Fitting a minibinder to a helix and strand of RidA

How does a small protein cover an oily patch while also satisfying the charges and backbone groups around it? That is the problem posed by this site on the enamine deaminase RidA from Alphaproteobacteria, where a helix and a neighboring strand present nonpolar side chains among acidic and basic ones. Every structure here is predicted, and every outcome is computed from those models rather than measured.

Target sequence: MGFEVIEVPDLPAPGQFTHVVKKGKMIFISGQTANPEAEAGNLEPGPHAERVFGYLKSAVEAAGGDMTDIVKINIFLTDLSQFPSILEWRPKFFKEPYPAATCVVVDSMVRRELIMEIEAIAMLD

Starting minibinder, 81 residues: HRLGYTLEEAEELADRFAEEWAAVYGDDGDDAEDFKENVRIDRDPETGRFTFTLHFPGVSLVATPEQLDRLIEALRERRER

In silico complex, binder last:
């Protein structure tokens, strides 16, 4: 038994992957995407950012933490034009000091309609 | 004949970014000059390619000129209507 799988009722059923695993005080959150917005054909970065940060919140809360426990995020974008939406929504979900962050532009997610993906690491007190 | 950016062109692109950023997010007398301090231009001596390191609170990223231009376009769209 190396880690605990955390069920996250507010997120889509994961199928073959795991949304959240927990080991001791460490919480690892798989990359979250705005699947509902993508399925509706909505490619606006704002709604995608709101959804993705909202999913991160649901994930960390299901694991017994909150957004202040997130210490690292990795942000994957398909176009740098999407970055202002990250900065506009980040203060709605985080307070300063912000988690450590990496942001990069990649060729694509697993599907074209997915324009951003954010994974996170949290640590409980 | 030109296949790349000159330093002057890279500096102009960084200035455009700072101006557009300040126009959208500037506050309380902020201007483009304040935001220029958050952009570093680097040139690869072997390839001649420029990159732009952009510093924001809690995150930094590196952009090619093409990526920076896409960011500038997004800022213009925010300013328009």
């Amino acid at each position: 038994m190396g880690f605990e799988v955390i069920e996250v009722p507010d997120l889509p059923a994961p199928g073959q992957f795991t949304h959240v695993v927990k080991k001791g005080k460490m919480i690892f959150i798989s990359g979250q995407t705005a699947n509902p917005e993508a399925e509706a054909g909505n490619l606006e970065p704002g709604p995608h950012a709101e959804r993705v940060f909202g999913y991160l919140k649901s994930a960390v809360e299901a694991a017994g933490g909150d957004m202040t426990d997130i210490v690292k995020i990795n942000i994957f974008l398909t176009d740098l034009s999407q970055f202002p939406s990250i900065l506009e929504w980040r203060p709605k979900f985080f307070k300063e000091p912000y988690p450590a962050a990496t942001c990069v532009v990649v060729d694509s997610m697993v599907r074209r309609e997915l324009i951003m993906e954010i994974e996170a690491i949290a640590m409980l007190d | 004949h030109r296949l790349g950016y000159t330093l002057e062109e890279a500096e102009e692109l960084a200035d455009r970014f700072a101006e557009e950023w300040a126009a959208v997010y500037g506050d309380d007398g902020d201007d483009a000059e304040d935001f220029k301090e958050n952009v570093r231009i680097d040139r690869d001596p072997e390839t001649g390619r420029f990159t732009f390191t952009l510093h924001f609170p809690g995150v930094s990223l590196v952009a090619t000129p093409e990526q920076l231009d896409r960011l500038i376009e997004a800022l213009r769209e925010r300013r328009e209507r």

Residues belong to the binder unless marked as the target's. Each mutant is made from the running best, initially the starting design, and its changes are carried forward only if it ranks higher.

Q: On strand 3, V59 touches target F83 and A101, and L61 touches target L80, F83 and C103. On helix 3, L75 grazes target P84, while R78 meets target P84, S85 and E88. What do V59L, L61Q, L75V and R78H do together?

A: The mutant ranks far lower, with no reliable placement on the target. Burying a polar glutamine and losing the salt bridge to target E88 are both plausible causes.

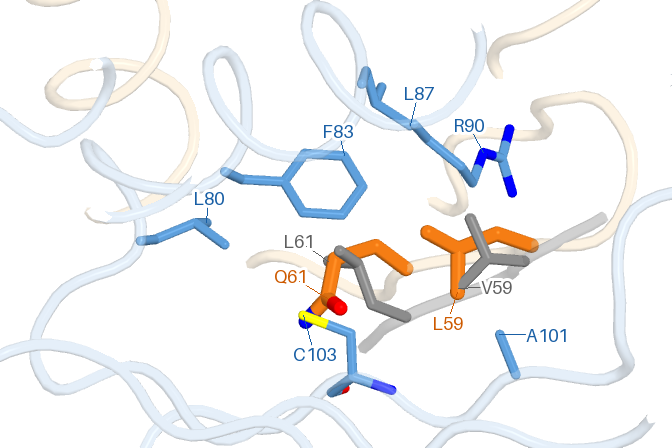
V59L and L61Q, with old side chains gray, new ones orange, and target L80, F83, L87, R90, A101 and C103 blue. Throughout, dashed lines are the polar contacts of just the one model drawn; the description keeps to bonds found in a majority of the models.

Q: R49, on strand 2, has no steady contact with the target. Does reversing its charge with R49E matter?

A: Predicted affinity falls. The glutamate makes no lasting contact either, so the interface does not explain the result.

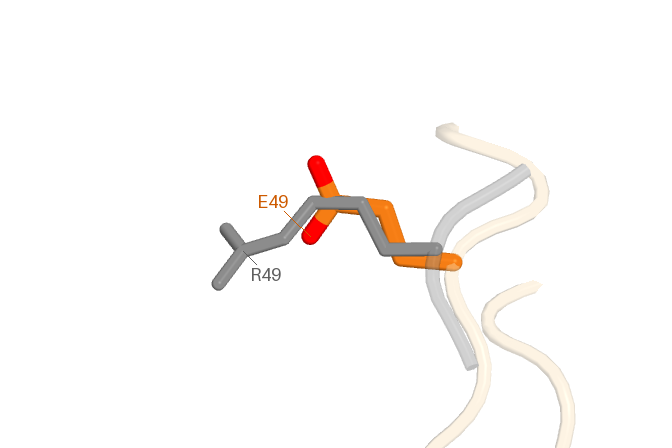
R49E, with no target residue close enough to draw.

Q: L61 lies against target L80, F83 and C103. How does L61I fare?

A: The change is predicted to be neutral. Isoleucine keeps the same partners, suggesting that this nonpolar patch accepts either branching pattern.

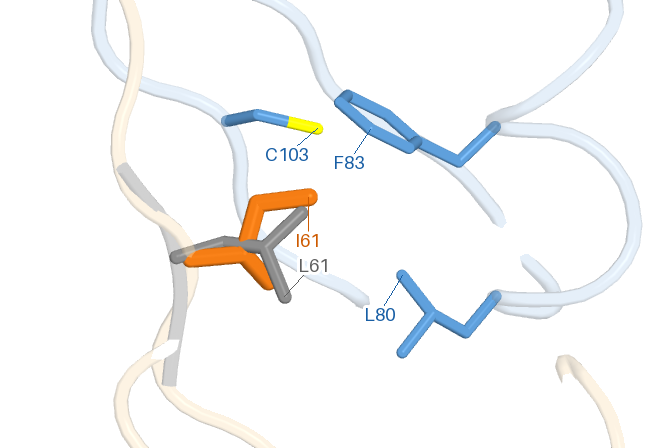
L61I beside target L80, F83 and C103.

Q: V59 and L61 share target F83, while H1 in a loop and S60 on strand 3 lack steady partners. What comes of H1S, V59I, S60N and L61I?

A: The mutant ranks higher and becomes the running best. I59 keeps target F83 and A101 and also reaches target R90, N60 brushes target C103, and I61 retains leucine's contacts. The extra carbon at position 59 may fill space better, though its contribution is not isolated.

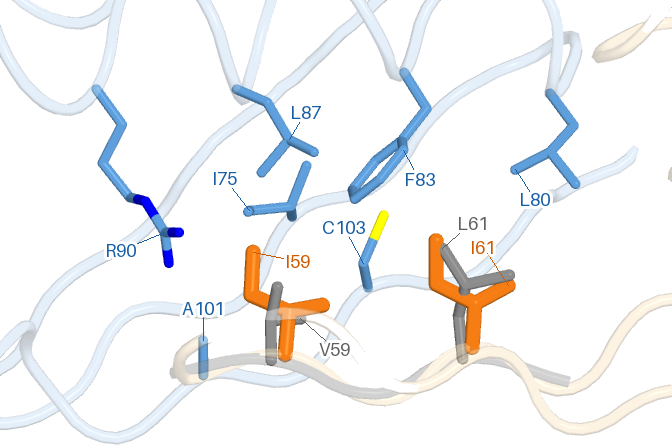
V59I and L61I among target L80, F83, R90, A101 and C103.

Q: Loop residue G58 skims target R90, P99 and A101, and I61 covers target L80, F83 and C103. On helix 3, R70 pairs with target D79, and L71 rests on target L80 and P84. What follows from G58A, I61H, R70Y and L71V?

A: Predicted affinity falls sharply, and the modelled complex is uncertain. A polar histidine on the oily patch, a missing salt bridge and a smaller residue at position 71 could each contribute.

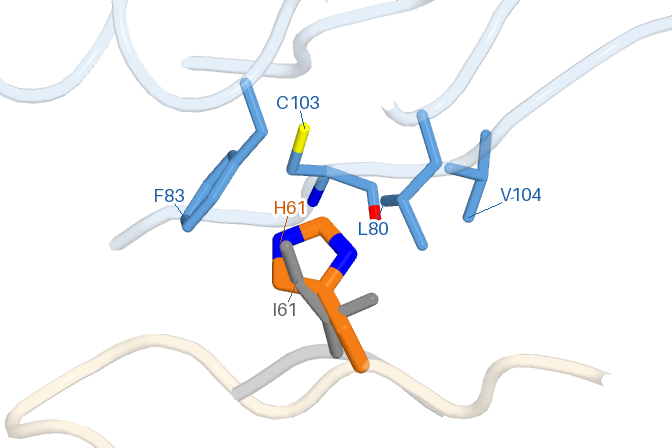
I61H near target L80, F83, C103 and V104.

Q: V62 sits on strand 3 without a steady target partner. What is the effect of V62Y?

A: The predicted effect is negative. Tyrosine finds no partner either, while I59 trades target R90 for target C103. The strand may shift, but the contacts offer no firm explanation.

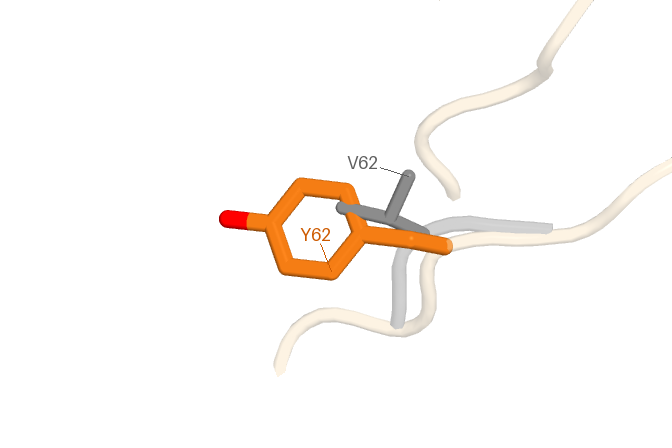
V62Y, with no target residue within drawing range.

Q: F56, on strand 2, contacts target F83 and L87; I59 contacts target F83, R90 and A101; R78 forms a salt bridge with target E88; and D69, on helix 3, has no steady partner. How do F56L, I59V, D69A and R78A fare?

A: The mutant ranks lower. L56 only grazes target F83, V59 misses target R90, and neither A78 nor Y25 holds target E88. These losses apparently outweigh gains elsewhere, including a hydrogen bond from the G58 backbone to target R90.

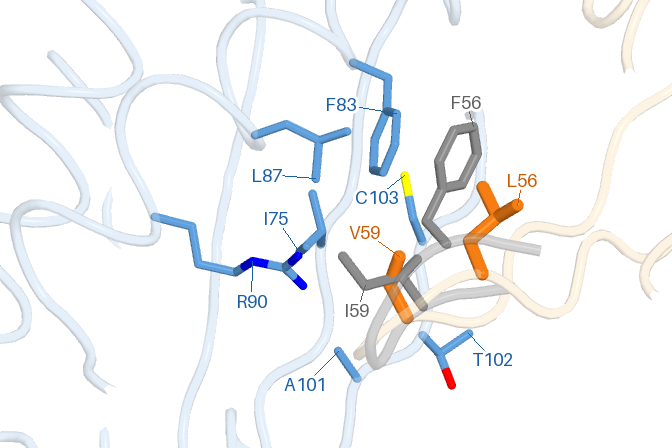
I59V and F56L near target F83, L87, R90 and A101.

Q: L71 nestles against target L80 and P84. What happens with L71F?

A: It is strongly disfavored by the calculation. Phenylalanine keeps both partners and adds target F83, so lost contacts cannot explain this. The rigid ring may crowd a space better suited to leucine.

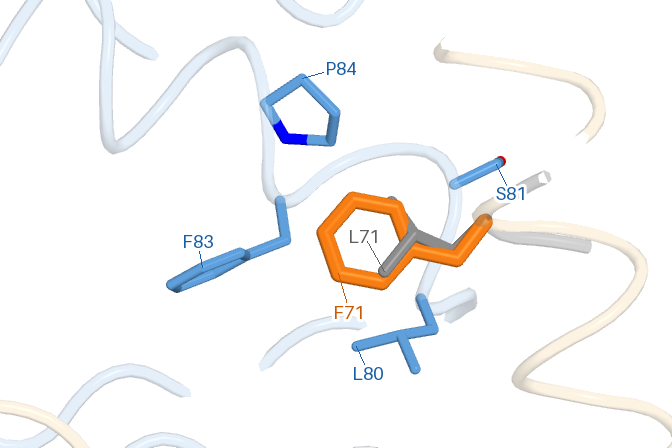
L71F beside target L80, S81, F83 and P84.

Q: R78 engages target P84, S85 and E88, whereas D42 on strand 1, L54 on strand 2 and R79 on helix 3 lack steady contacts. What do D42H, L54I, R78A and R79A do?

A: Predicted affinity falls steeply. A78 loses arginine's contacts, Y25 leaves target E88, and F56 leaves target L87. New backbone hydrogen bonds to target A101 and C103 seem unable to offset the reduced contact with the target helix.

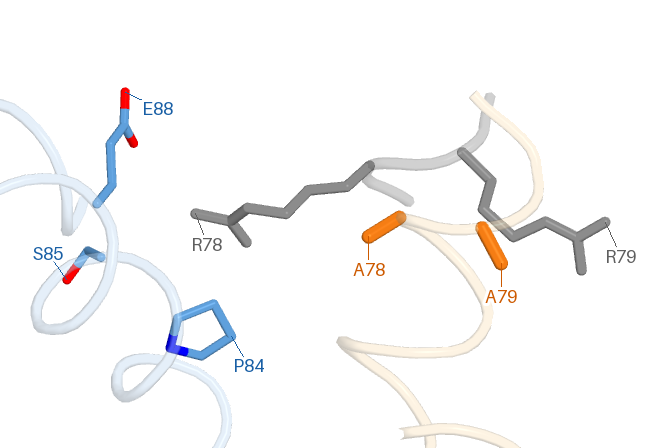
R78A and R79A near target P84, S85 and E88.

Q: I59 touches target F83, R90 and A101, L71 touches target L80 and P84, and R70 and R78 pair with target D79 and E88, respectively. What about I59L, R70F, L71H and R78A?

A: This mutant ranks much lower and has no dependable docking arrangement. Removing both salt bridges while making position 71 polar probably undermines the contact face of helix 3.

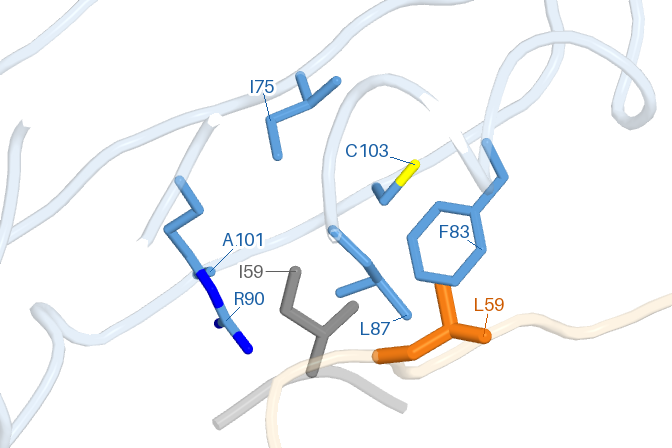
I59L, laid onto the earlier design's pose, near target F83, L87, R90 and A101.

Q: P57, in a loop, hydrogen-bonds through its backbone to target R90. How does P57E fare?

A: Predicted affinity rises, and P57E joins the running best. Glutamate keeps the backbone bond, adds a salt bridge to target R90 and leans on target L87. Charge pairing is the likely reason, although other contacts also move. N60 gains a backbone hydrogen bond with target A101, W21 replaces F56 against target F83, and Y25 swaps target E88 for target L87.

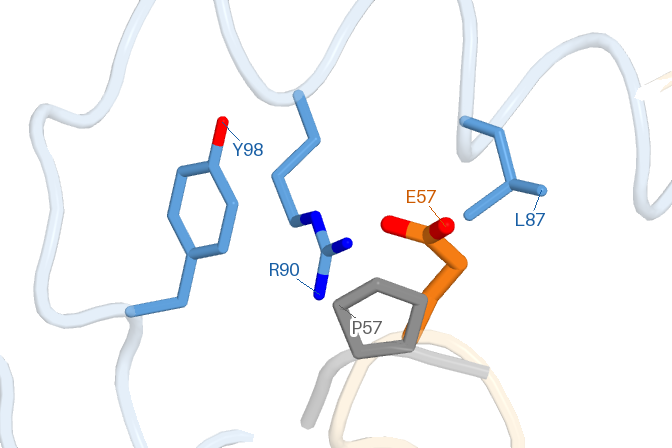
P57E beside target L87, R90 and Y98.

Q: N60 now pairs backbone to backbone with target A101 and C103, as V62 does with target C103. R70 holds target D79, and L75 grazes target P84. What results from N60F, V62W, R70N and L75M?

A: The combination is predicted to be deleterious. Backbone pairing survives and F60 adds target T102, but N70 offers target D79 a hydrogen bond in place of a salt bridge, and I61 loses target C103. Either loss might be responsible.

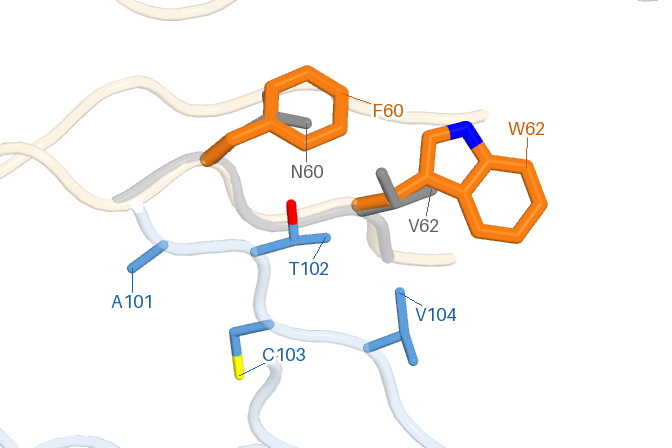
N60F and V62W along target A101, T102, C103 and V104.

Q: W21, on helix 1, covers target F83 and L87. On helix 3, Q67 touches target V105 and bonds to the backbone of target L80, L71 meets target L80 and P84, and L75 skims target P84. How do W21F, Q67V, L71I and L75I rank?

A: They rank far lower, and no trustworthy complex emerges. Valine cannot supply glutamine's side-chain hydrogen bond, and the reshaped nonpolar residues may fit poorly, but the causes cannot be separated.

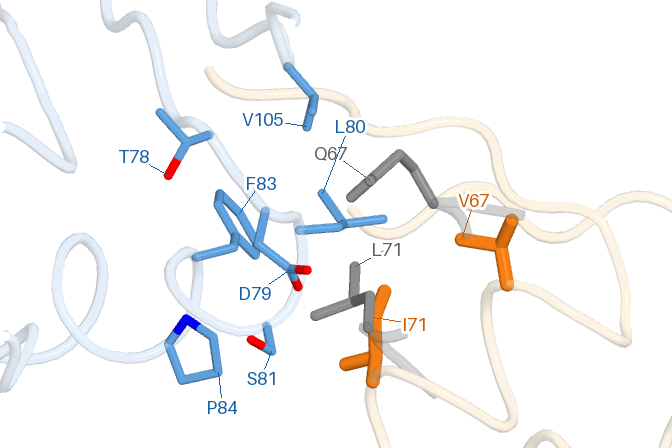
L71I and Q67V near target D79, L80, F83, P84 and V105.

Q: Y25, on helix 1, rests against target L87. What does Y25W do?

A: The predicted effect is strongly negative. Tryptophan touches target P84 and L87, and R78 gains a hydrogen bond to target S85, but I61 loses target C103. The larger ring may nudge the binder out of its fit.

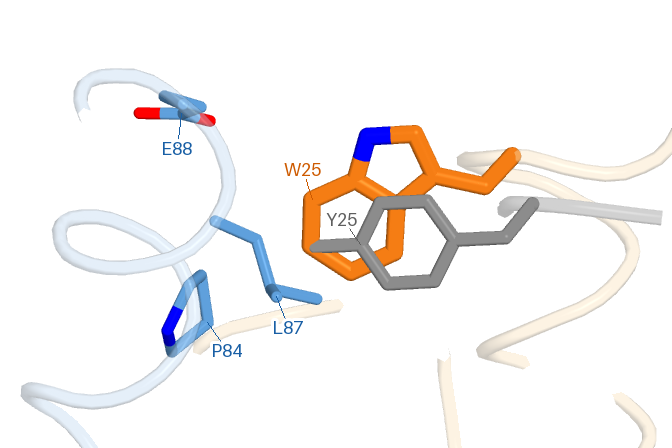
Y25W beside target P84, L87 and E88.

Q: Y25 contacts target L87, I59 contacts target F83, R90 and A101, and R70 and R78 bridge to target D79 and E88. What follows from Y25V, I59Q, R70K and R78F?

A: The mutant is heavily disfavored by the calculation, which cannot place it confidently. Lysine preserves the charge at position 70, but a shortened residue 25, a polar residue 59 and an uncharged residue 78 could all hurt.

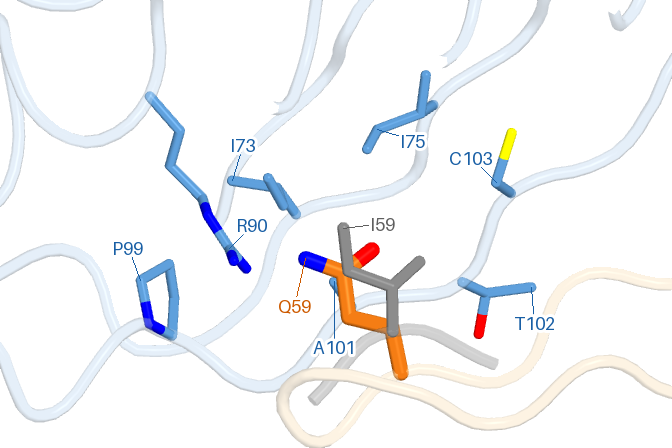
I59Q, laid onto the earlier design's pose, near target I75, R90, A101 and C103.

Q: W21 lies on target F83 and L87, and the V62 backbone bonds to target C103. I41 and H55, on strands 1 and 2, have no steady partners. What comes of W21L, I41V, H55D and V62R?

A: Predicted affinity falls a long way. L21 loses contact, R62 only brushes target C103, and Q67 loses its hydrogen bond to target L80. Reduced aromatic packing and frayed strand pairing may both contribute.

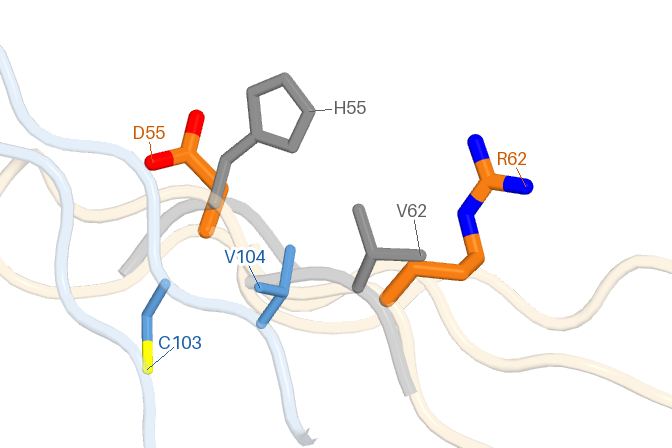
V62R and H55D with target C103 and V104.

Q: With the V62 backbone now bonded to target C103, how does V62Y fare in this background?

A: It ranks about level with the running best and is not kept. Tyrosine preserves the bond and touches target T102 and V104. Its earlier penalty is absent, perhaps because the paired strand gives the ring somewhere to rest.

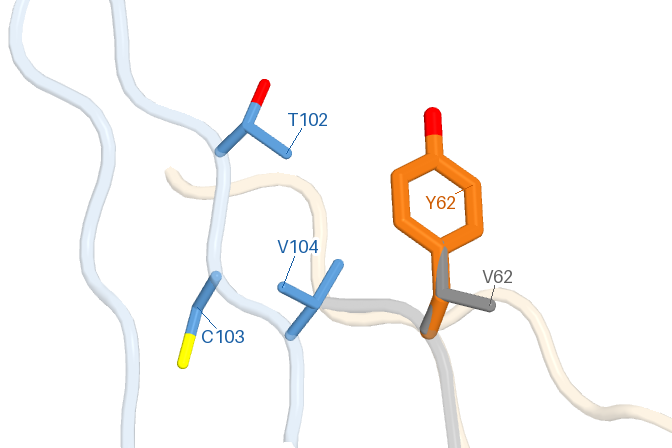
V62Y beside target T102, C103 and V104.

Q: R49 still lacks a steady target contact. What does R49E do to the current running best?

A: Predicted affinity is essentially unchanged. E49 also finds no partner, and the contacts do not explain why this change depends on its background.

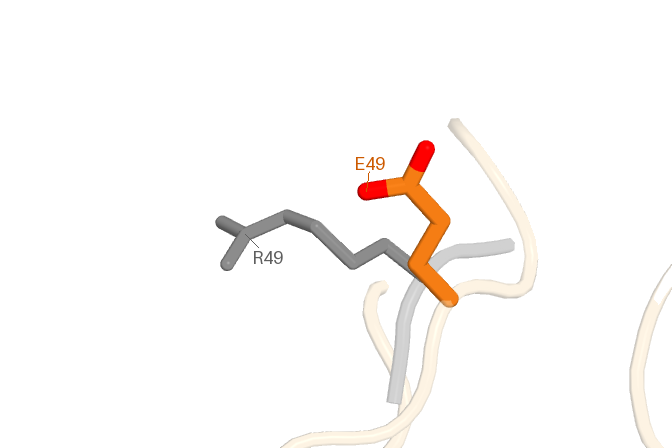
R49E, with no target residue near enough to show.

Q: T51, on strand 2, makes no lasting contact with the target. What is the effect of T51S?

A: It is predicted to be neutral and is not carried forward. Serine likewise has no partner, so the missing methyl group probably matters little.

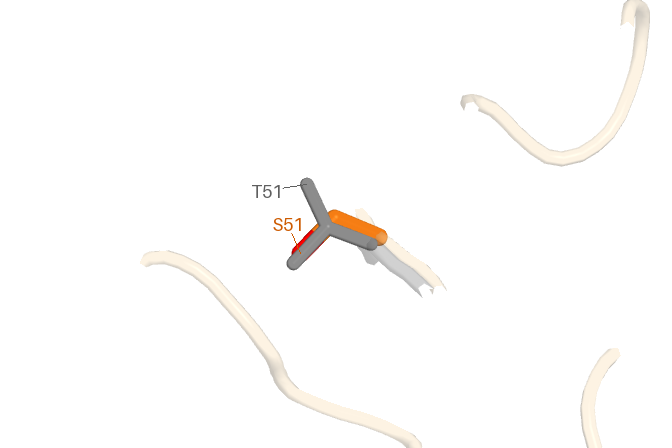
T51S, with no target residue close enough to appear.

The overall best carries H1S, P57E, V59I, S60N and L61I. It ranks higher than the start, and its interface is predicted with confidence.

Final sequence: SRLGYTLEEAEELADRFAEEWAAVYGDDGDDAEDFKENVRIDRDPETGRFTFTLHFEGINIVATPEQLDRLIEALRERRER

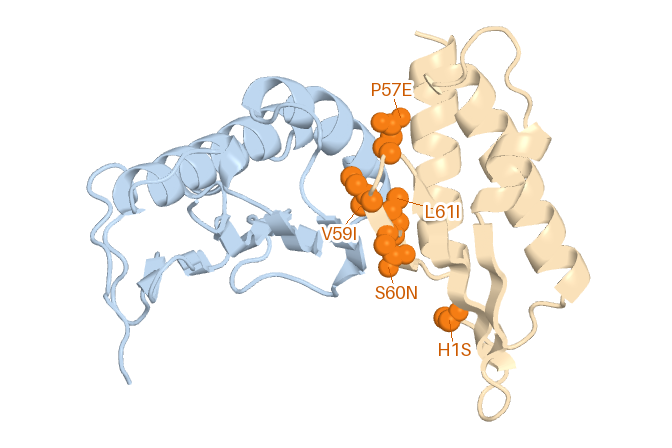
The whole final complex, with the target pale blue, the binder pale orange and side chains that differ from the start as orange spheres.

For this target, the predictions favor a closely fitted nonpolar center bordered by complementary charges. Branched aliphatic residues at positions 59 and 61 cover target L80, F83, A101 and C103, with leucine and isoleucine about equal at 61. L71 suits target L80 and P84, the small A74 sits against target S81, and the aromatic W21 and Y25 together cover target F83 and L87. Around them, E57, R70 and R78 pair with target R90, D79 and E88, respectively, while Q67 bonds to the backbone of target L80. Positions 60 and 62 hold the target strand through their backbones, and aromatic side chains there show no predicted gain.

The calculation disfavors the extra bulk of L71F and Y25W, even though each touches more of the target. It also disfavors mutants that put polar residues at 59, 61 or 71, shrink W21, or replace R70 or R78, although that evidence comes only from combined changes.